The target is a leucine-rich repeat domain-containing protein from Aphanizomenonaceae, possibly a single domain of it.

Target sequence: MKLSVVATTIFTLTLGFYTPKVTAAPIKTPKTFTEWCQQKASLPQETRRTVEALLNVAETQNCSQANQTLTNLTFLDLGGNKISDIKPLSNLTKLTTLYLG

Starting nanobody, numbered sequentially along the chain: EVQLQASGGGLVQAGGSLRLSCAASGRTSSIKIMAWFRQAPGKEREFVTAILLDSGFTSYTDSVKGRFTISRDNAKNTVYLEMNSLKPEDTAVYYCATPRGRFRALTGSDDGKQYWGQGTQVTVSS

Predicted complex (target, then binder):
Amino acid sequence: MKLSVVATTIFTLTLGFYTPKVTAAPIKTPKTFTEWCQQKASLPQETRRTVEALLNVAETQNCSQANQTLTNLTFLDLGGNKISDIKPLSNLTKLTTLYLG
Amino acid sequence: EVQLQASGGGLVQAGGSLRLSCAASGRTSSIKIMAWFRQAPGKEREFVTAILLDSGFTSYTDSVKGRFTISRDNAKNTVYLEMNSLKPEDTAVYYCATPRGRFRALTGSDDGKQYWGQGTQVTVSS
Repeated sequence: MKLSVVATTIFTLTLGFYTPKVTAAPIKTPKTFTEWCQQKASLPQETRRTVEALLNVAETQNCSQANQTLTNLTFLDLGGNKISDIKPLSNLTKLTTLYLG
Repeated sequence: EVQLQASGGGLVQAGGSLRLSCAASGRTSSIKIMAWFRQAPGKEREFVTAILLDSGFTSYTDSVKGRFTISRDNAKNTVYLEMNSLKPEDTAVYYCATPRGRFRALTGSDDGKQYWGQGTQVTVSS
């Protein structure tokens, strides 16, 4: 049960949370889900897994359409997706509960 | 394809209790999440609580924790909201909701991704 702590303090992650992978550094740090999604191919595996789970929840592969759906959510169930990196959710400010199960 | 019927609202003095019910009908085997939202006059519809019907996991918005309890009776396809220690700021129309299809998330928006019950009015007098 990984409850509510996520909804209140998600934004406190530091610059050190990115695991270097391969690609050139992002031109800028992603701020919206659209930006996380657009950079998906260059993200670390655990971060990419989260972005892909969110696209499945939004039932689209279009980054802007997914962002539009996700920013309105107040509750989100990502159980069964082996989520360990929640940075892509950091701008979902209406979200009060994230279930990772 | 899913219909939700909320009931049990009323007028109660501060400190009092009410129990709301949300009965589901239609294709109820597809229901995986049930939730309560509320809308005070002039305010957006806000999340109150949800239950995942398979695991029994429950979640509450901070302002109701310790006072409200969501529960289920799967045999009756019914979810309950037991509200205790009611405050005037709990006054609102309460709605139950469930996501459509396989959507695993809830929104207060009226964007067609959720089935909504009719609201039931809860009024808490000071």

All structures and effects here come from comparing computed interfaces, not from measurements.

## Positions 57 and 107

Problem: What happens when the binder changes from phenylalanine 57 to tryptophan in CDR2 and threonine 107 to serine in CDR3?

Solution: The pair is predicted to be harmless, but no improvement. Trp57 still lies against the target's Thr97 and Tyr99 but leaves its Met1 and Leu3. Ser107 stays against target Asn72 and Leu73 without threonine's hydrogen bond to the Asn72 backbone. Those lost contacts seem dispensable. The starting design remains the parent sequence, the best so far, on which each variant is built.

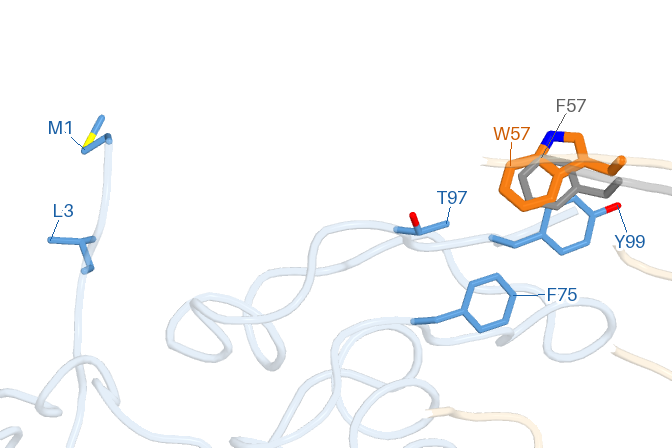
Phenylalanine 57 to tryptophan near Met1, Leu3, Thr97 and Tyr99, with the old side chain gray, the new one orange and target residues blue. These views use one predicted model apiece and draw its polar contacts as dashes; the text follows the consensus of the predictions, so the two can differ.

## Positions 55 and 107

Problem: How does the binder fare with serine 55 to valine in CDR2 and threonine 107 to glutamine?

Solution: This variant ranks higher and becomes the parent sequence. Val55, like serine, only grazes the target's Tyr99. Gln107 rests on target Asn72 and Leu73, giving up the hydrogen bond to Asn72. The contacts do not explain the gain, and neither substitution can claim it alone.

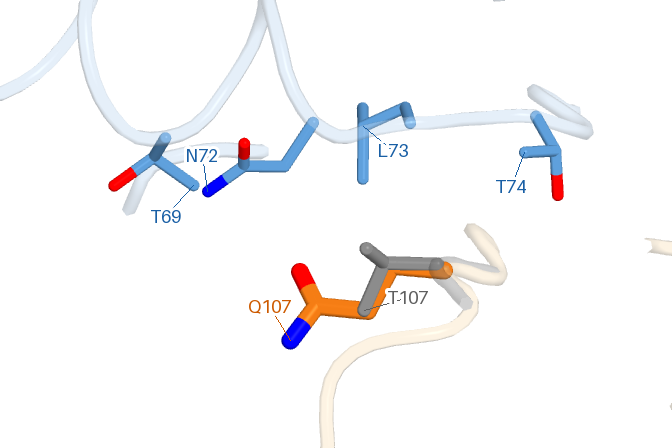
Threonine 107 to glutamine beside target Asn72, Leu73 and Thr74.

## Positions 33 and 106

Problem: What follows from isoleucine 33 to glutamine in CDR1 with leucine 106 to isoleucine in CDR3?

Solution: The predicted loss is large. Both binder positions still touch the target's Phe75, and Ile106 keeps the backbone hydrogen bonds to that strand, at Thr74 and Phe75. Binder Arg104 even adds a hydrogen bond to the backbone of target Gly79. One possible cost is placing a polar amide against a hydrophobic ring.

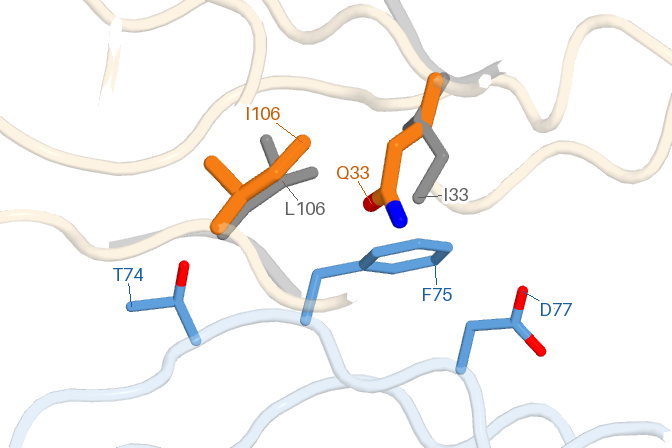
Leucine 106 to isoleucine and isoleucine 33 to glutamine around target Thr74, Phe75 and Asp77.

## Positions 52 and 107

Problem: What is the effect of leucine 52 to phenylalanine in CDR2 and glutamine 107 to asparagine?

Solution: By the model, this variant is much less likely to bind. Phe52 keeps leucine's contacts with target Phe75 and Tyr99 and also reaches Asp77, while Asn107 touches what glutamine did. Binder Phe57, however, comes off target Thr97, so the added ring may displace its neighbor.

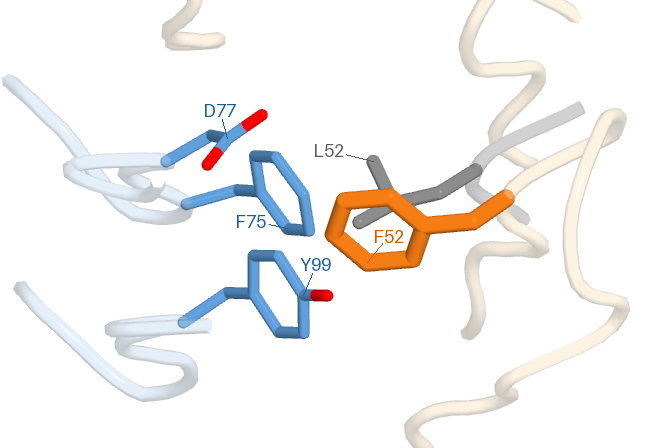
Leucine 52 to phenylalanine among target Phe75, Asp77 and Tyr99.

## Positions 59 and 107

Problem: What do serine 59 to histidine in CDR2 and glutamine 107 to histidine do?

Solution: They are predicted to be very harmful, and the complex cannot be placed reliably. In the parent sequence, Ser59 sits against the target's Thr97 and hydrogen-bonds to it. A ring may not fit there, though His107, beside target Asn72 and Leu73, could also be responsible.

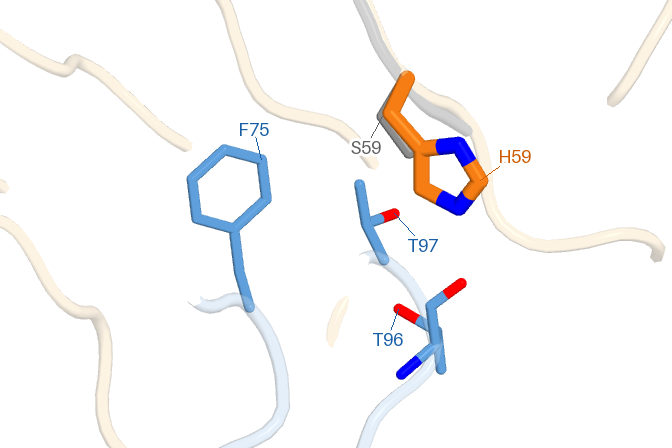
Serine 59 to histidine, laid onto the parent sequence's pose near target Phe75, Thr96 and Thr97.

## Positions 103 and 106

Problem: Within CDR3, what comes of phenylalanine 103 to serine and leucine 106 to tyrosine?

Solution: The variant ranks far lower, with no trustworthy binding arrangement. The parent's Phe103 covers Val57 on a target helix, and Leu106 leans on target Phe75. Serine removes hydrophobic surface while tyrosine adds bulk, and either could unseat the loop.

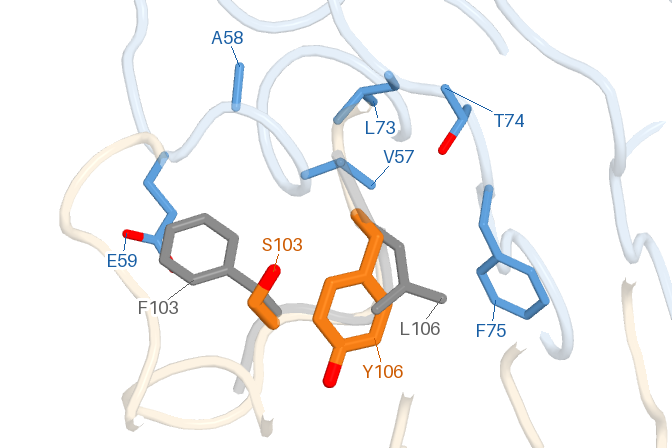
Leucine 106 to tyrosine and phenylalanine 103 to serine near target Val57, Leu73, Thr74 and Phe75.

## Positions 59 and 106

Problem: How about serine 59 to threonine with leucine 106 to phenylalanine?

Solution: The predicted effect is strongly negative, and the binder's placement is uncertain. Threonine retains a hydroxyl and phenylalanine remains hydrophobic, but both are larger than what they replace. Crowding near the target's Thr97 or Phe75 is a plausible cause.

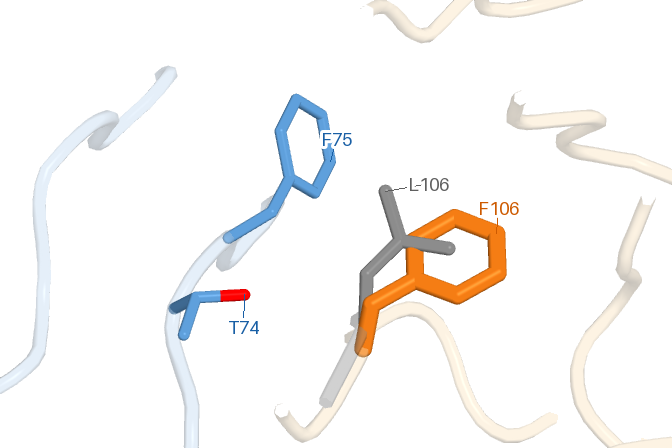
Leucine 106 to phenylalanine beside target Thr74 and Phe75.

## Positions 103 and 113

Problem: What results from phenylalanine 103 to glycine and lysine 113 to valine, both in CDR3?

Solution: A large loss is predicted. Neither new residue holds a lasting contact, whereas Phe103 covered target Val57 and Lys113 brushed Thr69. The binder's framework Phe47 also leaves target Phe75, and a new hydrogen bond from the backbone of binder Arg102 to target Glu59 does not compensate. Losing the ring, and gaining glycine's flexibility, seems the likelier cause.

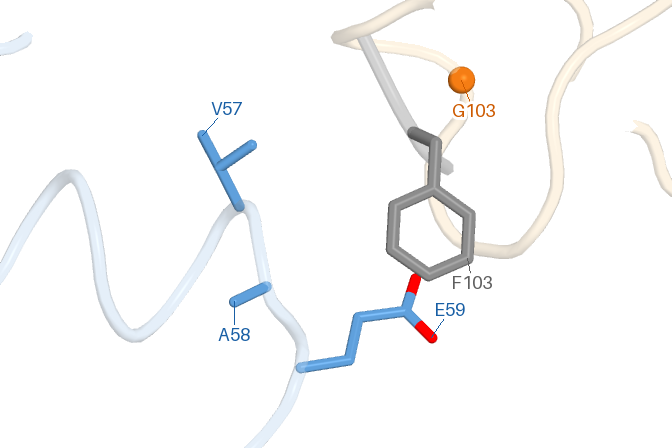
Phenylalanine 103 to glycine opposite target Val57, Ala58 and Glu59.

## Positions 104 and 109

Problem: Where do arginine 104 to glutamine and serine 109 to threonine, both in CDR3, leave the design?

Solution: It ranks about level, and the parent sequence stays. Gln104 loses the salt bridge and packing with the target's Asp77 but preserves the hydrogen bond between their backbones. Thr109, like serine, scarcely meets target Asn72. The charge pair appears to contribute little.

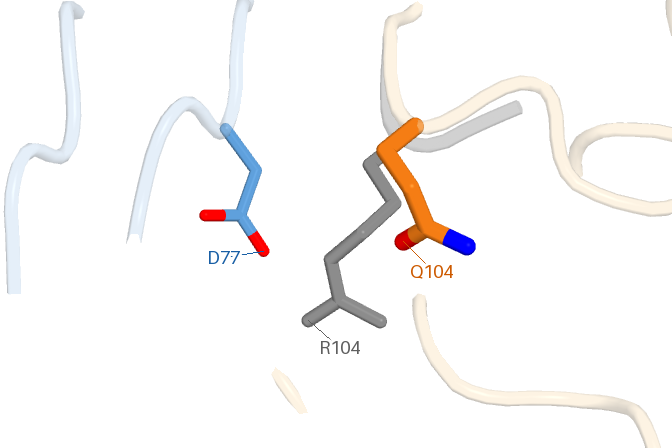
Arginine 104 to glutamine beside target Asp77.

## Positions 33 and 106

Problem: What if isoleucine 33 to methionine accompanies leucine 106 to tyrosine?

Solution: This combination is predicted to be very harmful. Both new residues still meet target Phe75, the backbone bonds at 106 persist, and binder Val55 settles against target Tyr99. The contacts offer no clear explanation, although every variant with a ring at 106 has so far done badly.

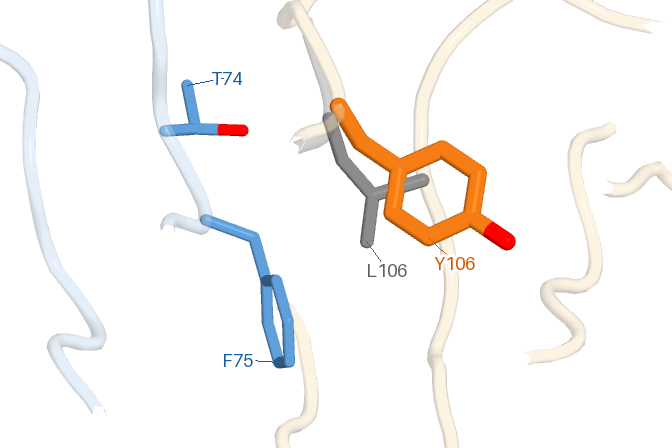
Leucine 106 to tyrosine next to target Thr74 and Phe75.

## Positions 59 and 106

Problem: How do serine 59 to valine and leucine 106 to valine compare with the parent sequence?

Solution: They rank lower. Val59 touches target Phe75 and Thr97 but cannot make serine's hydrogen bond, while Val106 keeps leucine's contacts. Binder Ala50 loses target Phe75, and binder Phe57 loses Thr97, suggesting that a branched side chain at 59 may hold CDR2 away from the target.

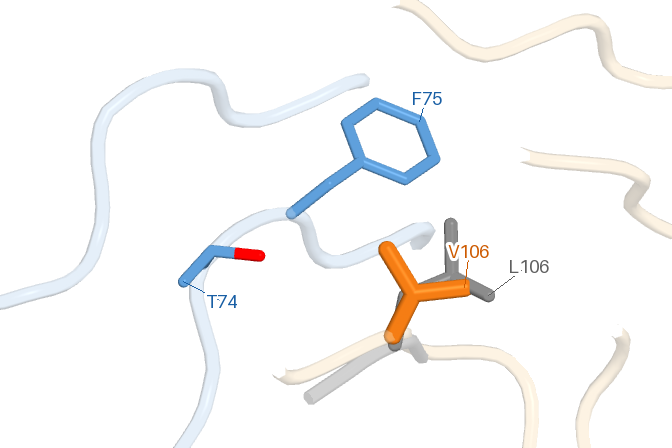
Leucine 106 to valine next to target Thr74 and Phe75.

## Positions 50 and 104

Problem: What is the result of alanine 50 to proline in CDR2 and arginine 104 to asparagine?

Solution: The predicted effect is neutral, so neither is carried forward. Pro50 takes over alanine's contact with target Phe75. Asn104 drops the salt bridge to target Asp77 but keeps the backbone bond, again suggesting that the positive charge is optional.

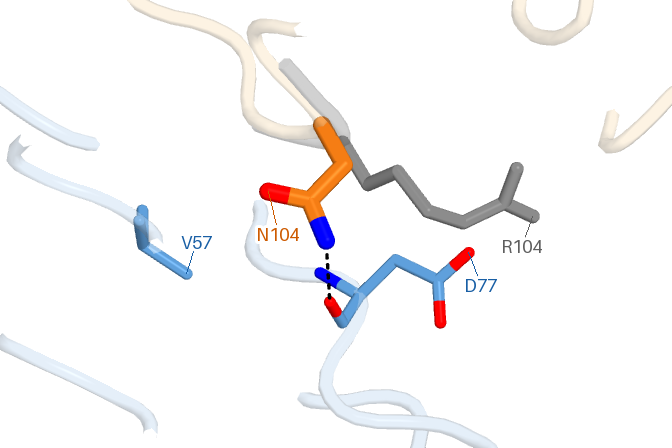
Arginine 104 to asparagine with target Val57 and Asp77.

## Positions 57 and 106

Problem: What happens with phenylalanine 57 to leucine and leucine 106 to phenylalanine?

Solution: The variant is far less likely to bind, by the model, which finds no dependable pose. Leu57 removes the ring that lay on target Thr97 and Tyr99. Phe106 recurs from an earlier large loss, making bulk beside target Phe75 the stronger suspect.

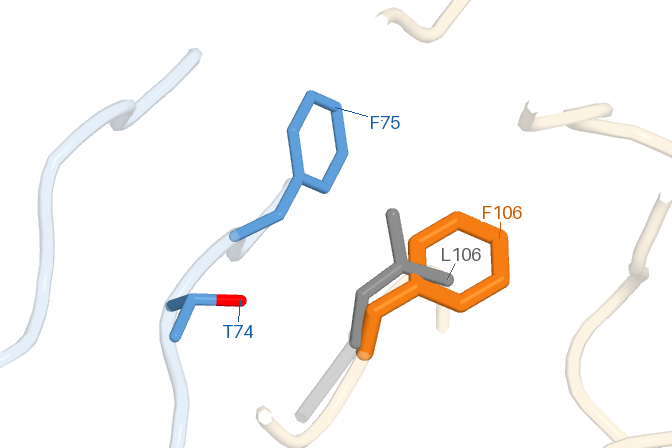
Leucine 106 to phenylalanine near target Thr74 and Phe75.

## Positions 59 and 104

Problem: How does the design respond to serine 59 to isoleucine and arginine 104 to serine?

Solution: It ranks much lower, and its docking is unresolved. Arginine's salt bridge to target Asp77 has been given up before at no evident cost. Suspicion therefore falls on Ile59, another enlargement facing target Thr97, though Ser104 is not cleared.

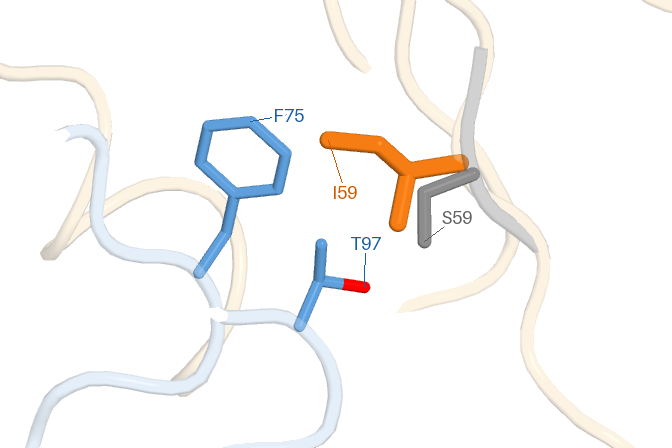
Serine 59 to isoleucine, laid onto the parent sequence's pose near target Phe75 and Thr97.

## Positions 59 and 106

Problem: What comes of serine 59 to glycine with leucine 106 to isoleucine?

Solution: A gain is predicted, and this variant becomes the parent sequence. Gly59 gives up the hydrogen bond to target Thr97 and hardly touches the target, while Ile106 preserves leucine's contacts. Binder Val55 now rests on target Tyr99, binder Phe57 reaches Leu98, and binder Gly108 forms a backbone bond with Asn72, although binder Gln107 eases off Leu73.

Removing a side chain may let the surfaces settle closer, but the credit belongs to the pair. The result also points to Gln33 as the likelier problem in the earlier Ile106 variant.

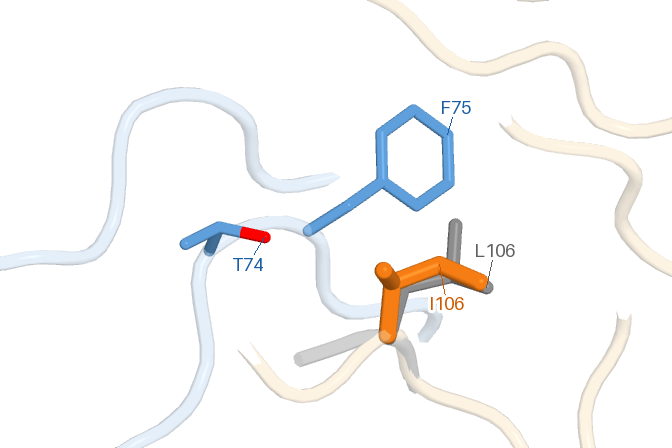
Leucine 106 to isoleucine beside target Thr74 and Phe75.

## Positions 57 and 108

Problem: What do phenylalanine 57 to isoleucine and glycine 108 to serine in CDR3 change?

Solution: They are predicted to be harmless, without displacing the parent sequence. Ile57 keeps target Tyr99 but loses Thr97 and Leu98, while binder Phe47 picks up target Thr96. Ser108 retains the backbone bond to target Asn72. Position 57 apparently can do without a ring.

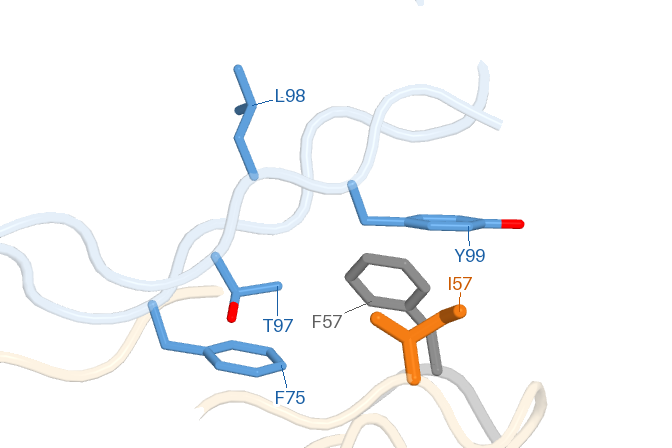
Phenylalanine 57 to isoleucine near target Thr97, Leu98 and Tyr99.

## Positions 52 and 106

Problem: What is the effect of leucine 52 to arginine and isoleucine 106 to leucine?

Solution: The predicted effect is strongly negative. Arg52 forms a salt bridge with target Asp77 but abandons Phe75. Leu106 keeps isoleucine's contacts, yet binder Gly108 and Ser109 lose their hydrogen bonds to target Asn72. Since leucine served at 106 before, trading hydrophobic packing for charge at 52 is probably the greater cost.

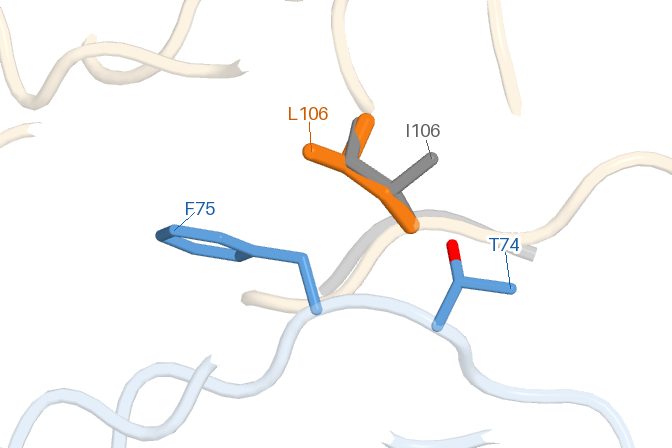
Isoleucine 106 to leucine beside target Thr74 and Phe75.

## Positions 52 and 107

Problem: How do leucine 52 to glutamate and glutamine 107 to threonine fare?

Solution: They bring a large predicted loss. Glu52 still touches target Phe75 but leaves Tyr99 and puts a negative charge near Asp77, which likely repels it. Binder Phe57 shifts from target Leu98 toward Phe75 and Asp77. Thr107, like glutamine, only skims target Asn72 to Thr74, making it the lesser suspect.

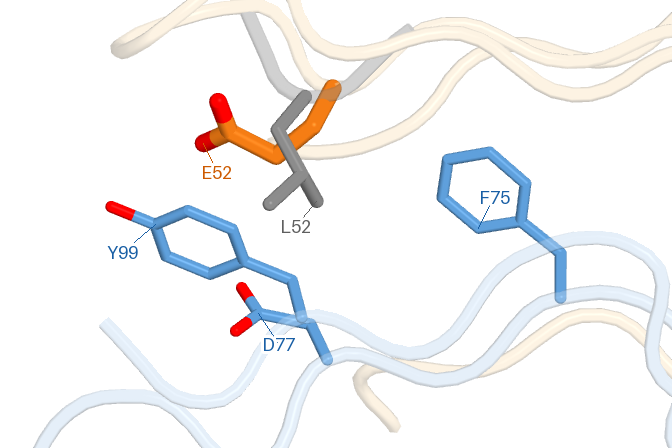
Leucine 52 to glutamate among target Phe75, Asp77 and Tyr99.

## What the target wants

The best design carries serine 55 to valine, serine 59 to glycine, leucine 106 to isoleucine and threonine 107 to glutamine. It ranks far higher than the start, with a confidently predicted interface.

Final sequence: EVQLQASGGGLVQAGGSLRLSCAASGRTSSIKIMAWFRQAPGKEREFVTAILLDVGFTGYTDSVKGRFTISRDNAKNTVYLEMNSLKPEDTAVYYCATPRGRFRAIQGSDDGKQYWGQGTQVTVSS

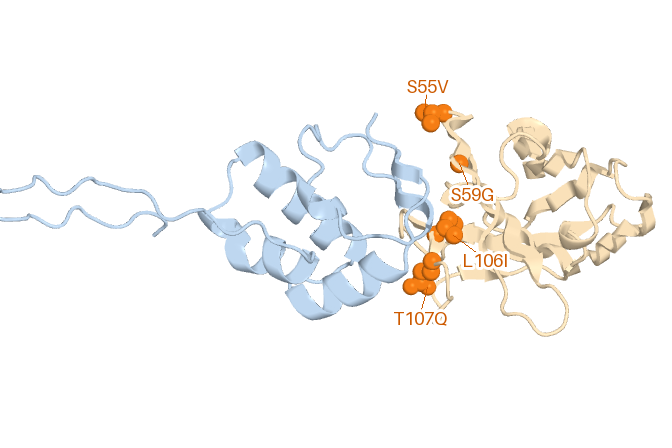
The final complex, with the target pale blue, the binder pale orange and side chains that differ from the start as orange spheres.

The predictions favor a hydrophobic enclosure around the target's Phe75, built from binder Ile33, Phe47, Ala50, Leu52 and Ile106, with Val55 and Phe57 covering target Tyr99. They also favor CDR3 pairing backbone to backbone with the target: position 104 with Asp77, 106 with Thr74 and Phe75, and 108 with Asn72. Binder Phe103, lying on target Val57, Thr69 and Leu73, looks worth keeping large and hydrophobic.

Since all substitutions came in pairs, individual preferences are inferences. The model favors glycine or serine at binder position 59, leucine at 52, and isoleucine or leucine at 106. It tolerates other hydrophobic residues at 57 and neutral amides at 104. It disfavors variants with anything larger than serine at 59, a ring at 106, a ring or either charge at 52, glutamine or methionine at 33, or a small residue at 103. Overall, close hydrophobic fit and backbone pairing appear to matter more to predicted binding than salt bridges do.